Side-chain replacements in a minibinder for a Fic family protein

The target is a Fic family protein from a Syntrophomonadaceae bacterium.

Target sequence: MTAARAKEIVFTEEMICKLHFLFYNAIDSEQAGRYRSHQVFITGTEYVPPAPEEVPALMKDFTARLNEKKDRMHPVLFAAFAHRRLVDIHPFTDGNGRAARGKADR

Starting minibinder: MSELEKEVFELAKELLPKFKKRFGKDEFDSEDIYFLMGFTLGAAVALSQGKEEVIEAILDYFS

The predicted pose of the binder on its target:
């Protein structure tokens, strides 16, 4: 029963970036689907997002965690986990001068 | 892999306009984008686990 599901979905950084591109391309076609190349700071300052140089390794670990959890976790909880990690890593830019300071810090 | 992945992207294309309409926003911030991405990744797991009722609930929520 469980073995058949191991091949149905594989999460990759490419997939994550393509999803961002799909959602963000109309907003900023240059940044959509691309990890940020600059440091971001969050109003409130309790949390500083990772340096841009760390983002690729963090996203590699993130996709590994997603693949580890996909067969063990209810989809709603999985969505919550993925959302939290994306907020914490903050791998993409926010289109400069919009909401970037907002809820990413809390 | 690639067939289920295609299904996920088709769902994402369907979710985006529903999200915009339901939440009435002219602009998305990073929280909105990561929220939508999280929903989509959860839907991918629901498809993989055969939990079609979760997919239907997501689509109905944003309708």
């Amino acid at each position: 029963m469980t073995a058949a599901r191991a091949k149905e979905i594989v999460f990759t950084e490419e997939m994550i970036c393509k999803l961002h591109f799909l959602f963000y391309n109309a907003i900023d076609s240059e940044q959509a689907g691309r990890y940020r190349s600059h440091q971001v700071f969050i109003t409130g300052t309790e949390y500083v997002p990772p340096a841009p140089e760390e983002v690729p390794a963090l996203m590699k670990d993130f996709t590994a965690r997603l693949n580890e959890k996909k067969d063990r976790m209810h989809p709603v909880l999985f969505a919550a986990f993925a959302h939290r990690r994306l907020v914490d890593i903050h791998p993409f830019t926010d289109g400069n001068g919009r909401a970037a300071r907002g809820k990413a810090d809390r | 892999m690639s067939e289920l992945e295609k299904e996920v992207f088709e769902l994402a294309k369907e979710l985006l306009p529903k999200f915009k309409k339901r939440f009435g926003k002219d602009e998305f911030d990073s929280e909105d984008i990561y929220f939508l991405m999280g929903f989509t990744l959860g839907a991918a797991v629901a498809l993989s686990q055969g939990k079609e009722e979760v997919i239907e609930a997501i689509l109905d929520y944003f309708s």

Every structure here is predicted, and every verdict on binding is computed from those structures rather than measured.

Q: The starting design is the first parent. In its second helix, Tyr34 lies against target Leu86, Val87, His90, Pro91 and Phe92, hydrogen-bonding to the Phe92 backbone, while Ser48 grazes target Glu8 and Ile9. Do Tyr34 to Asn and Ser48 to Gln reduce predicted binding?

A: No, they increase it, and this design becomes the parent. Asn34 keeps only target Leu86 and Val87, but Gln48 reaches Glu8 and Lys70 and hydrogen-bonds to Asp71 and the Ile9 backbone. The longer polar side chain may help, though the step cannot separate the two replacements.

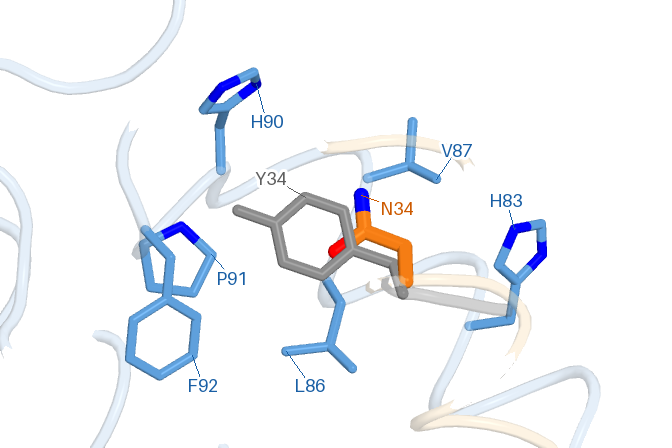
Tyr34 to Asn near target Leu86, Val87, His90 and Phe92, with the old side chain gray, the new one orange and target residues blue. These views use one predicted model apiece and draw its polar contacts as dashes; the discussion ignores those that don't recur across predictions.

Q: Binder Ile33 rests on target Tyr24, and Gly38 barely reaches target Ala79 and His83. Are Ile33 to Leu and Gly38 to Ala tolerated without loss of predicted affinity?

A: Yes, it is about unchanged, and the parent stays. Leu33 keeps target Tyr24 and Ala38 meets His83, suggesting room for modest nonpolar changes.

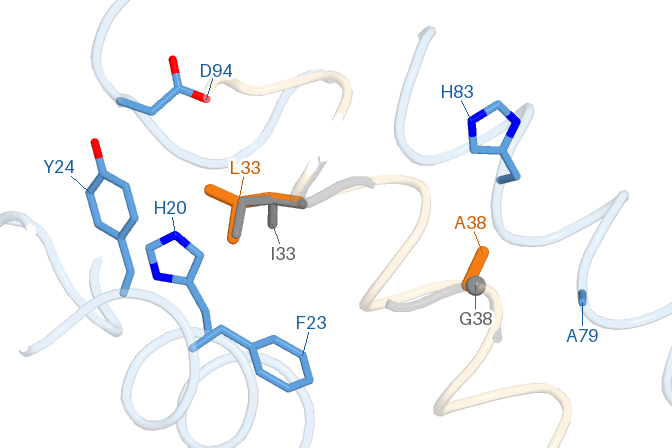
Ile33 to Leu and Gly38 to Ala near target Tyr24, Ala79 and His83.

Q: The binder's loop residue Glu27 brushes target Ile27, Phe35 brushes target His83, and Ile58 in the third helix has no lasting contact. Are Glu27 to Pro, Phe35 to Leu and Ile58 to Phe bad news for binding?

A: No, good news: predicted binding rises, and all three are carried forward. Leu35 settles against target His83 and Phe58 reaches Val76, while Pro27 makes no consistent contact. Added nonpolar packing or a stiffer loop could be responsible.

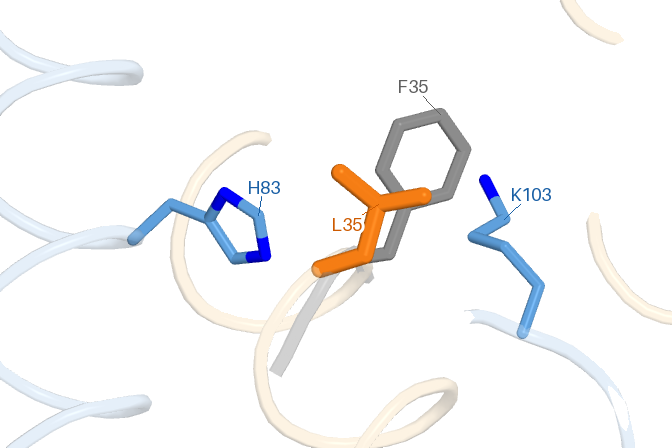
Phe35 to Leu near target His83 and Lys103.

Q: Binder Glu31 has no regular partner on the target, and Asn34 sits against target Leu86. Do Glu31 to Leu and Asn34 to Asp reduce predicted binding?

A: Yes, they reduce it, and both are dropped. Leu31 finds no partner either. Asp34 touches target Leu86 and Val87 but brings a negative charge near Asp94, and binder Ser30 loses its hydrogen bonds to that residue. Repulsion is a plausible cause.

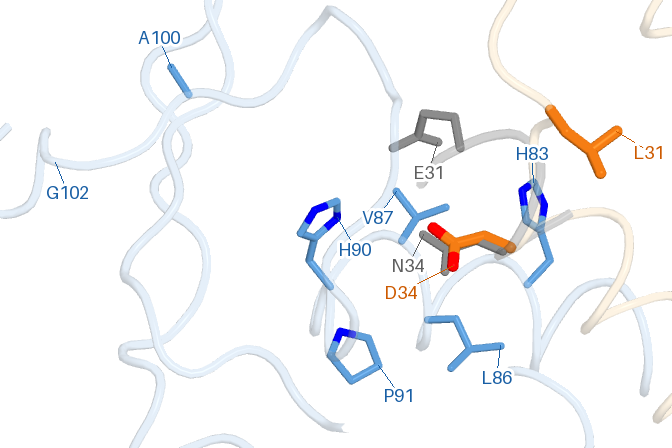
Asn34 to Asp and Glu31 to Leu near target Leu86, Val87 and His90.

Q: Binder Lys13, in the first helix, leans on target Leu22, and Val45, in the second, nestles among target Phe11, Lys70, Pro75 and Phe78. Are Lys13 to Met and Val45 to Trp tolerated?

A: No, much predicted affinity is lost, and the parent stays. Met13 keeps target Leu22. Trp45 leaves Phe11 and hydrogen-bonds to the target backbone at Lys70 and Met73, while binder Gln49 loses those same bonds and Gln48 loses its bond to target Asp71. The bulky ring probably displaces its neighbours.

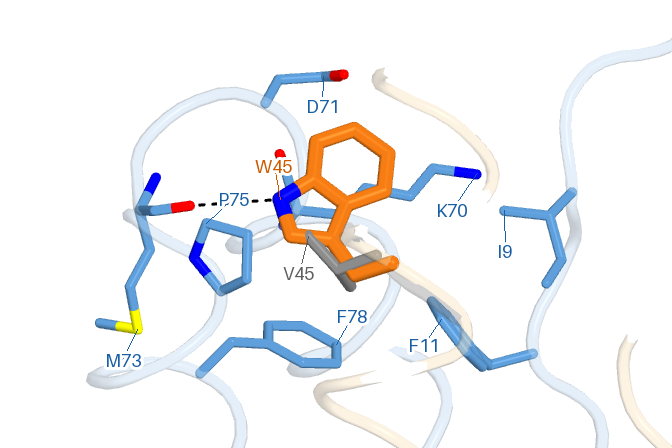
Val45 to Trp among target Phe11, Lys70, Met73, Pro75 and Phe78.

Q: Binder Leu4 lies along target Lys7, Glu8 and Ile9, and Phe28, in the loop, covers target Ile27. Are Leu4 to Ile and Phe28 to Glu bad news for binding?

A: No, predicted binding rises, and this design becomes the parent. Ile4 keeps the same partners, Glu28 only skims the target, and binder Asp26 now meets target Ile27. The loop may sit better with a polar residue, but the contacts do not clearly explain the gain.

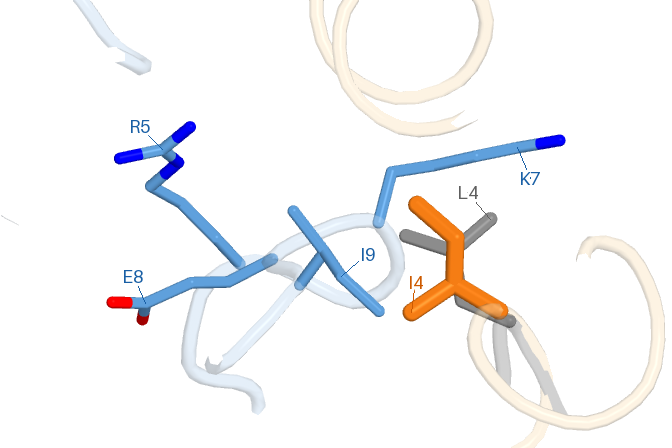
Leu4 to Ile beside target Lys7, Glu8 and Ile9.

Q: Binder Leu16 rests on target Phe23, and Val54 lightly touches target His74, Pro75 and Val76. Do Leu16 to Lys and Val54 to Thr reduce predicted binding?

A: Yes, and neither is kept. Lys16 still touches target Phe23 and hydrogen-bonds to the Leu22 backbone, and Thr54 meets Pro75. However, binder Asp26 and Pro27, both on target Ile27 in the parent, come away from it. Lysine may fit this nonpolar patch less well than leucine.

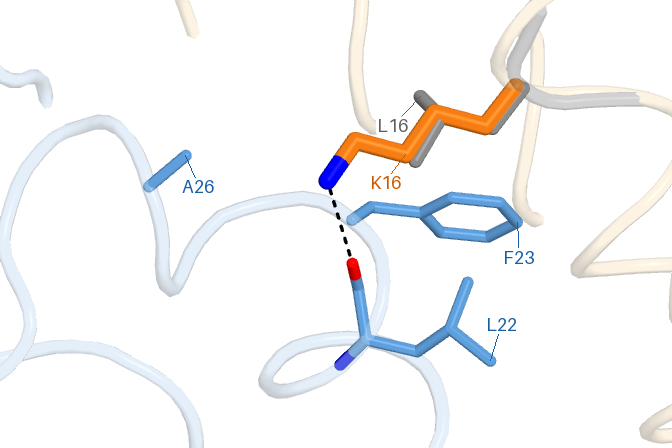
Leu16 to Lys beside target Leu22 and Phe23.

Q: Binder Met37 sits among target Ile16, Leu19, His20, Phe23 and Leu86, while Gln48 touches target Glu8 and Lys70 and hydrogen-bonds to Ile9 and Asp71. Are Met37 to Leu and Gln48 to Val tolerated?

A: Yes, with predicted affinity about unchanged, so the parent stays. Leu37 trades target Ile16 and His20 for Phe92, still filling the hydrophobic site. Val48 merely touches target Ile9, so the glutamine's hydrogen bonds seem dispensable, unless Leu37 compensates.

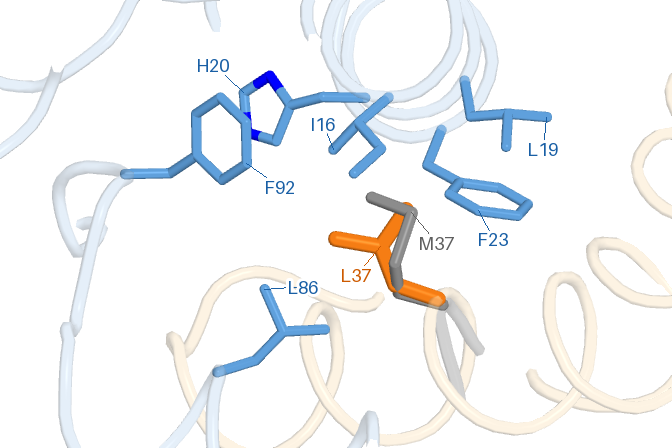
Met37 to Leu among target Ile16, Leu19, Phe23, Leu86 and Phe92.

Q: Binder Leu16 contacts target Phe23, Gly38 skims target Ala79 and His83, and Gln49 lies on target Pro75 while bonding to the Lys70 and Met73 backbone. Are Leu16 to Lys, Gly38 to Ala and Gln49 to Arg bad news for binding?

A: Yes, predicted binding suffers badly, and all are dropped. Lys16 hardly reaches target Phe23, Ala38 meets Ala82 and His83, and Arg49 keeps the backbone bonds but leaves Pro75. Since Ala38 appeared in a neutral step, the two new positive charges are likelier causes.

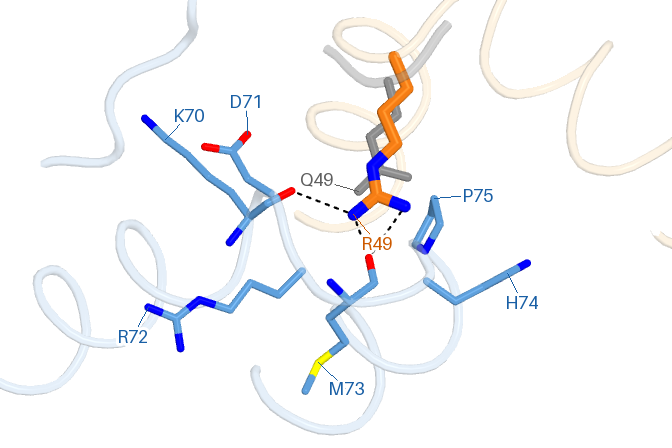
Gln49 to Arg near target Lys70, Met73 and Pro75.

Q: Binder Gly38 has only glancing contact with target Ala79 and His83, as does Val54 with target His74, Pro75 and Val76. Do Gly38 to Ala and Val54 to Thr reduce predicted binding?

A: No, it holds, and the parent stays. Ala38 meets target His83 and Thr54 meets Pro75. Threonine, close to valine in size, appears harmless, which points to Lys16 as the problem in their earlier pairing.

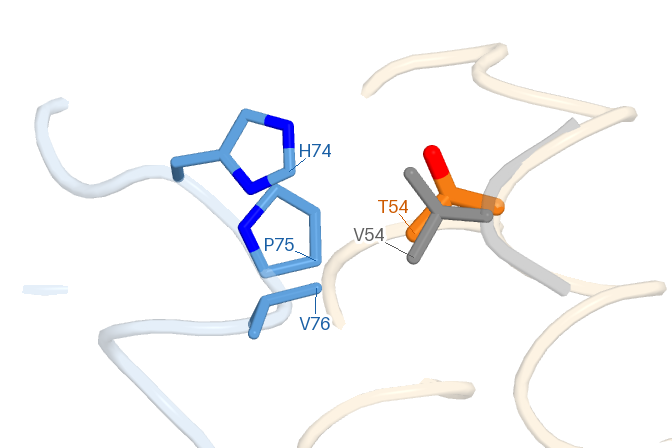
Val54 to Thr beside target His74, Pro75 and Val76.

Q: Binder Val8 touches target Met15, Leu16 touches target Phe23, and Ser30, early in the second helix, hydrogen-bonds to target His90 and Asp94. Are Val8 to Ile, Leu16 to Val and Ser30 to Asp tolerated?

A: No, predicted affinity is lost, and none is kept. Ile8 and Val16 retain their partners, with Ile8 adding target Ile9. Asp30 still bonds to target His90, but its bonds to Asp94 give way to like charges close together. This echoes Asp34, though the shorter Val16 may contribute.

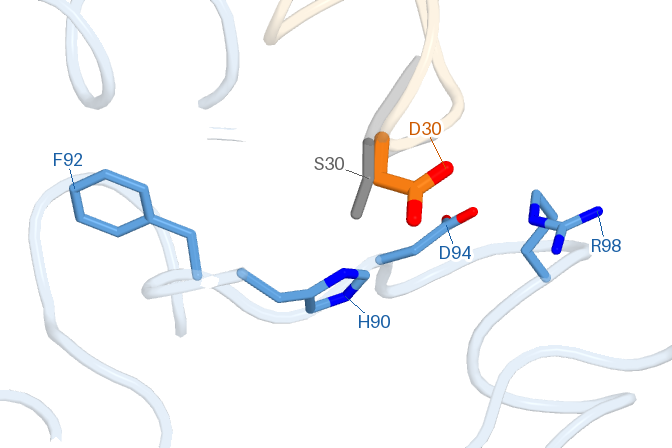
Ser30 to Asp near target His90, Asp94 and Arg98.

Q: Binder Glu7 forms a salt bridge with target Lys7, Pro27 touches target Ile27, and Val45 sits among target Phe11, Lys70, Pro75 and Phe78. Are Glu7 to Leu, Pro27 to Trp and Val45 to Ala bad news for binding?

A: Yes, predicted binding suffers, and the parent stays. Trp27 adds target Phe23, but Leu7 cannot form the salt bridge and Ala45 no longer reaches Phe11 or Lys70. The lost charge pair and an underfilled pocket may both matter.

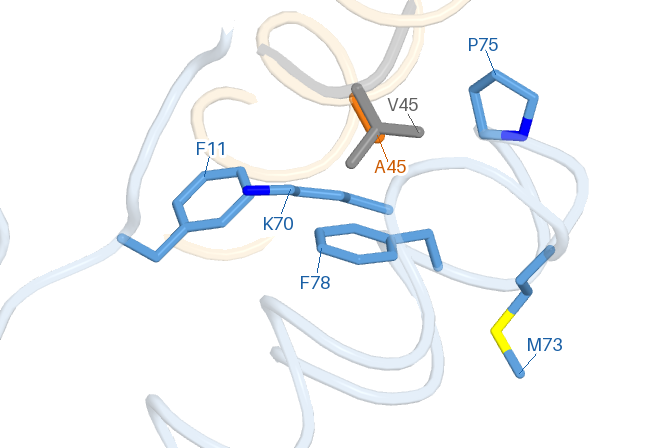
Val45 to Ala among target Phe11, Lys70, Pro75 and Phe78.

Q: Binder Leu36 lies against target Phe23, and Val54 grazes target His74, Pro75 and Val76. Do Leu36 to Asn and Val54 to Ile reduce predicted binding?

A: Yes, sharply, and both are dropped. Asn36 stays on target Phe23, and Ile54 presses on His74 and Pro75. These contacts do not explain so large a fall. Asparagine may suit both the helix and the aromatic neighbour poorly, or isoleucine may crowd its site.

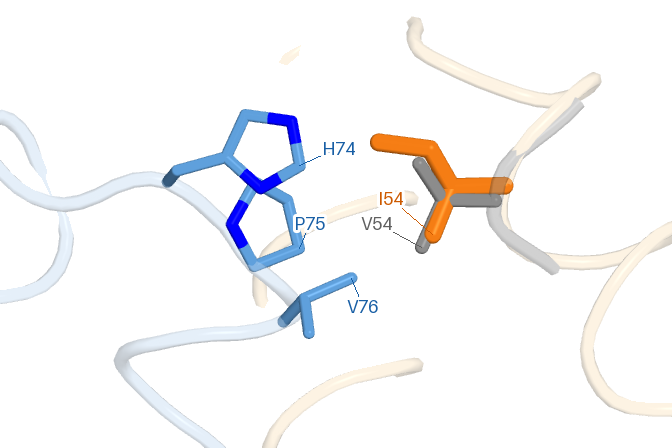
Val54 to Ile beside target His74, Pro75 and Val76.

Q: Binder Glu7 pairs with target Lys7, Met37 contacts target Ile16, Leu19, His20, Phe23 and Leu86, and Lys51, in a loop, lies on target His74 and Pro75. Are Glu7 to Ser, Met37 to Asn and Lys51 to Arg tolerated?

A: No, predicted affinity falls, and the parent stays. Ser7 loses the salt bridge, Asn37 retains only target Leu86, and Arg51 only Pro75. Given that leucine was accepted at 37, that site probably needs nonpolar bulk, though the other losses could count too.

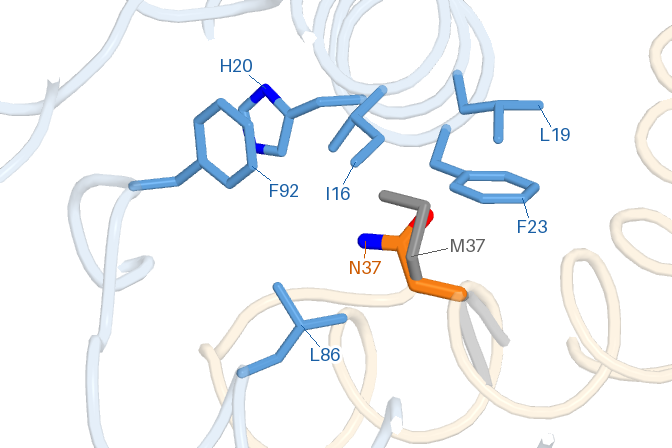
Met37 to Asn among target Ile16, Leu19, His20, Phe23 and Leu86.

Q: Binder Val45 fits among target Phe11, Lys70, Pro75 and Phe78, and Gln49 touches target Pro75 and bonds to the Lys70 and Met73 backbone. Are Val45 to Phe and Gln49 to Phe bad news for binding?

A: Yes, predicted binding drops steeply, and neither is kept. Phe45 trades target Phe11 for Met73, while Phe49 cannot make the hydrogen bonds and only brushes Pro75. As with Trp45, a large ring likely overfills the pocket.

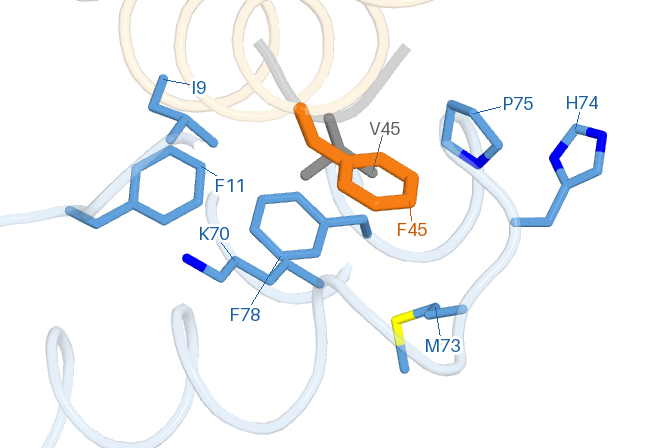
Val45 to Phe among target Phe11, Lys70, Met73, Pro75 and Phe78.

Q: Binder Phe9 spreads across target Met15, Lys18 and Leu19, and Leu16 contacts target Phe23. Do Phe9 to Ser and Leu16 to Phe reduce predicted binding?

A: Yes, greatly, and the parent stays. Ser9 gives up those partners and only grazes target Leu22, while Phe16 remains on Phe23. Uncovering the hydrophobic surface is the likely cost, although every step that changes Leu16 also fares worse.

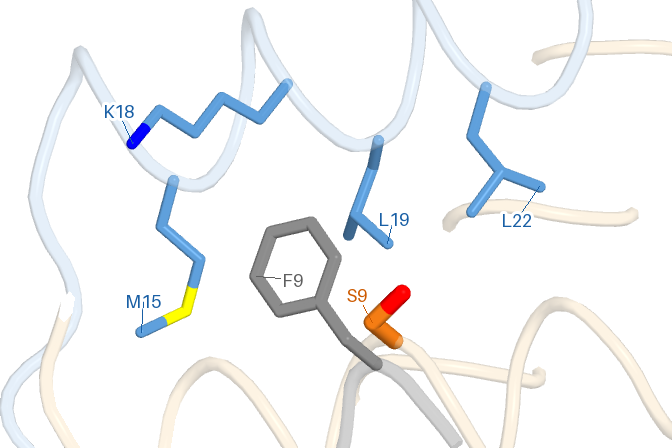
Phe9 to Ser near target Met15, Lys18, Leu19 and Leu22.

Q: The binder's loop residue Asp29 barely reaches target Asp94, and Leu41 touches target Phe11 and Ala82. Are Asp29 to Glu and Leu41 to Ala tolerated?

A: Yes, predicted affinity is about unchanged, and the parent stays. Glu29 remains marginal, and Ala41 contacts target Phe78 instead. Position 41 apparently needs less bulk than its place in the interface suggests.

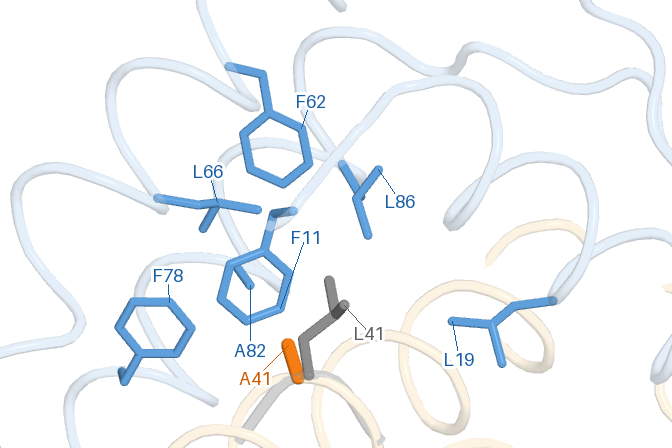
Leu41 to Ala near target Phe11, Phe78 and Ala82.

The best design overall carries Leu4 to Ile, Glu27 to Pro, Phe28 to Glu, Tyr34 to Asn, Phe35 to Leu, Ser48 to Gln and Ile58 to Phe. It is predicted to bind far better than the start, with a confidently modelled interface.

Final minibinder: MSEIEKEVFELAKELLPKFKKRFGKDPEDSEDINLLMGFTLGAAVALQQGKEEVIEAFLDYFS

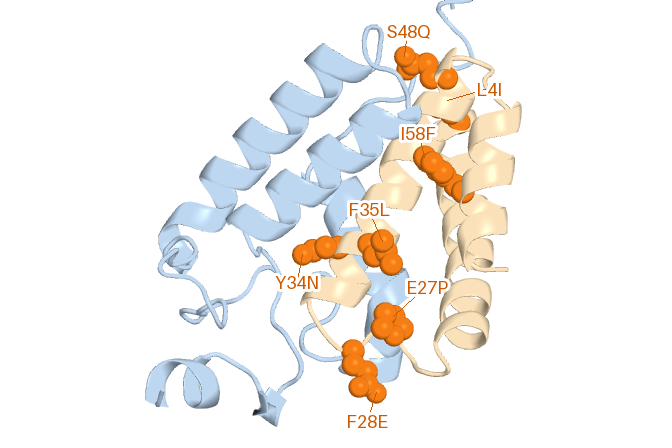
The final complex, with the target pale blue, the binder pale orange and side chains that differ from the start as orange spheres.

Because replacements come in groups, the lessons for single positions are inferences. The predictions favor nonpolar cover for the target's Met15, Leu19, Leu22 and Phe23: a large ring at binder position 9, leucine at 16 and 36, and methionine or leucine at 37. They favor valine at 45, in the pocket formed by target Phe11, Lys70, Pro75 and Phe78. Binder positions 33, 38 and 41 are more forgiving.

Around this core, the predictions favor binder Glu7 opposite target Lys7, Gln49 bonding to the target backbone at Lys70 and Met73, and neutral polar Ser30 and Asn34 near target Asp94. On the binder, they argue against negative charge at 30 or 34, aromatic rings or alanine at 45, lysine at 16, and small polar residues at 9, 36 or 37.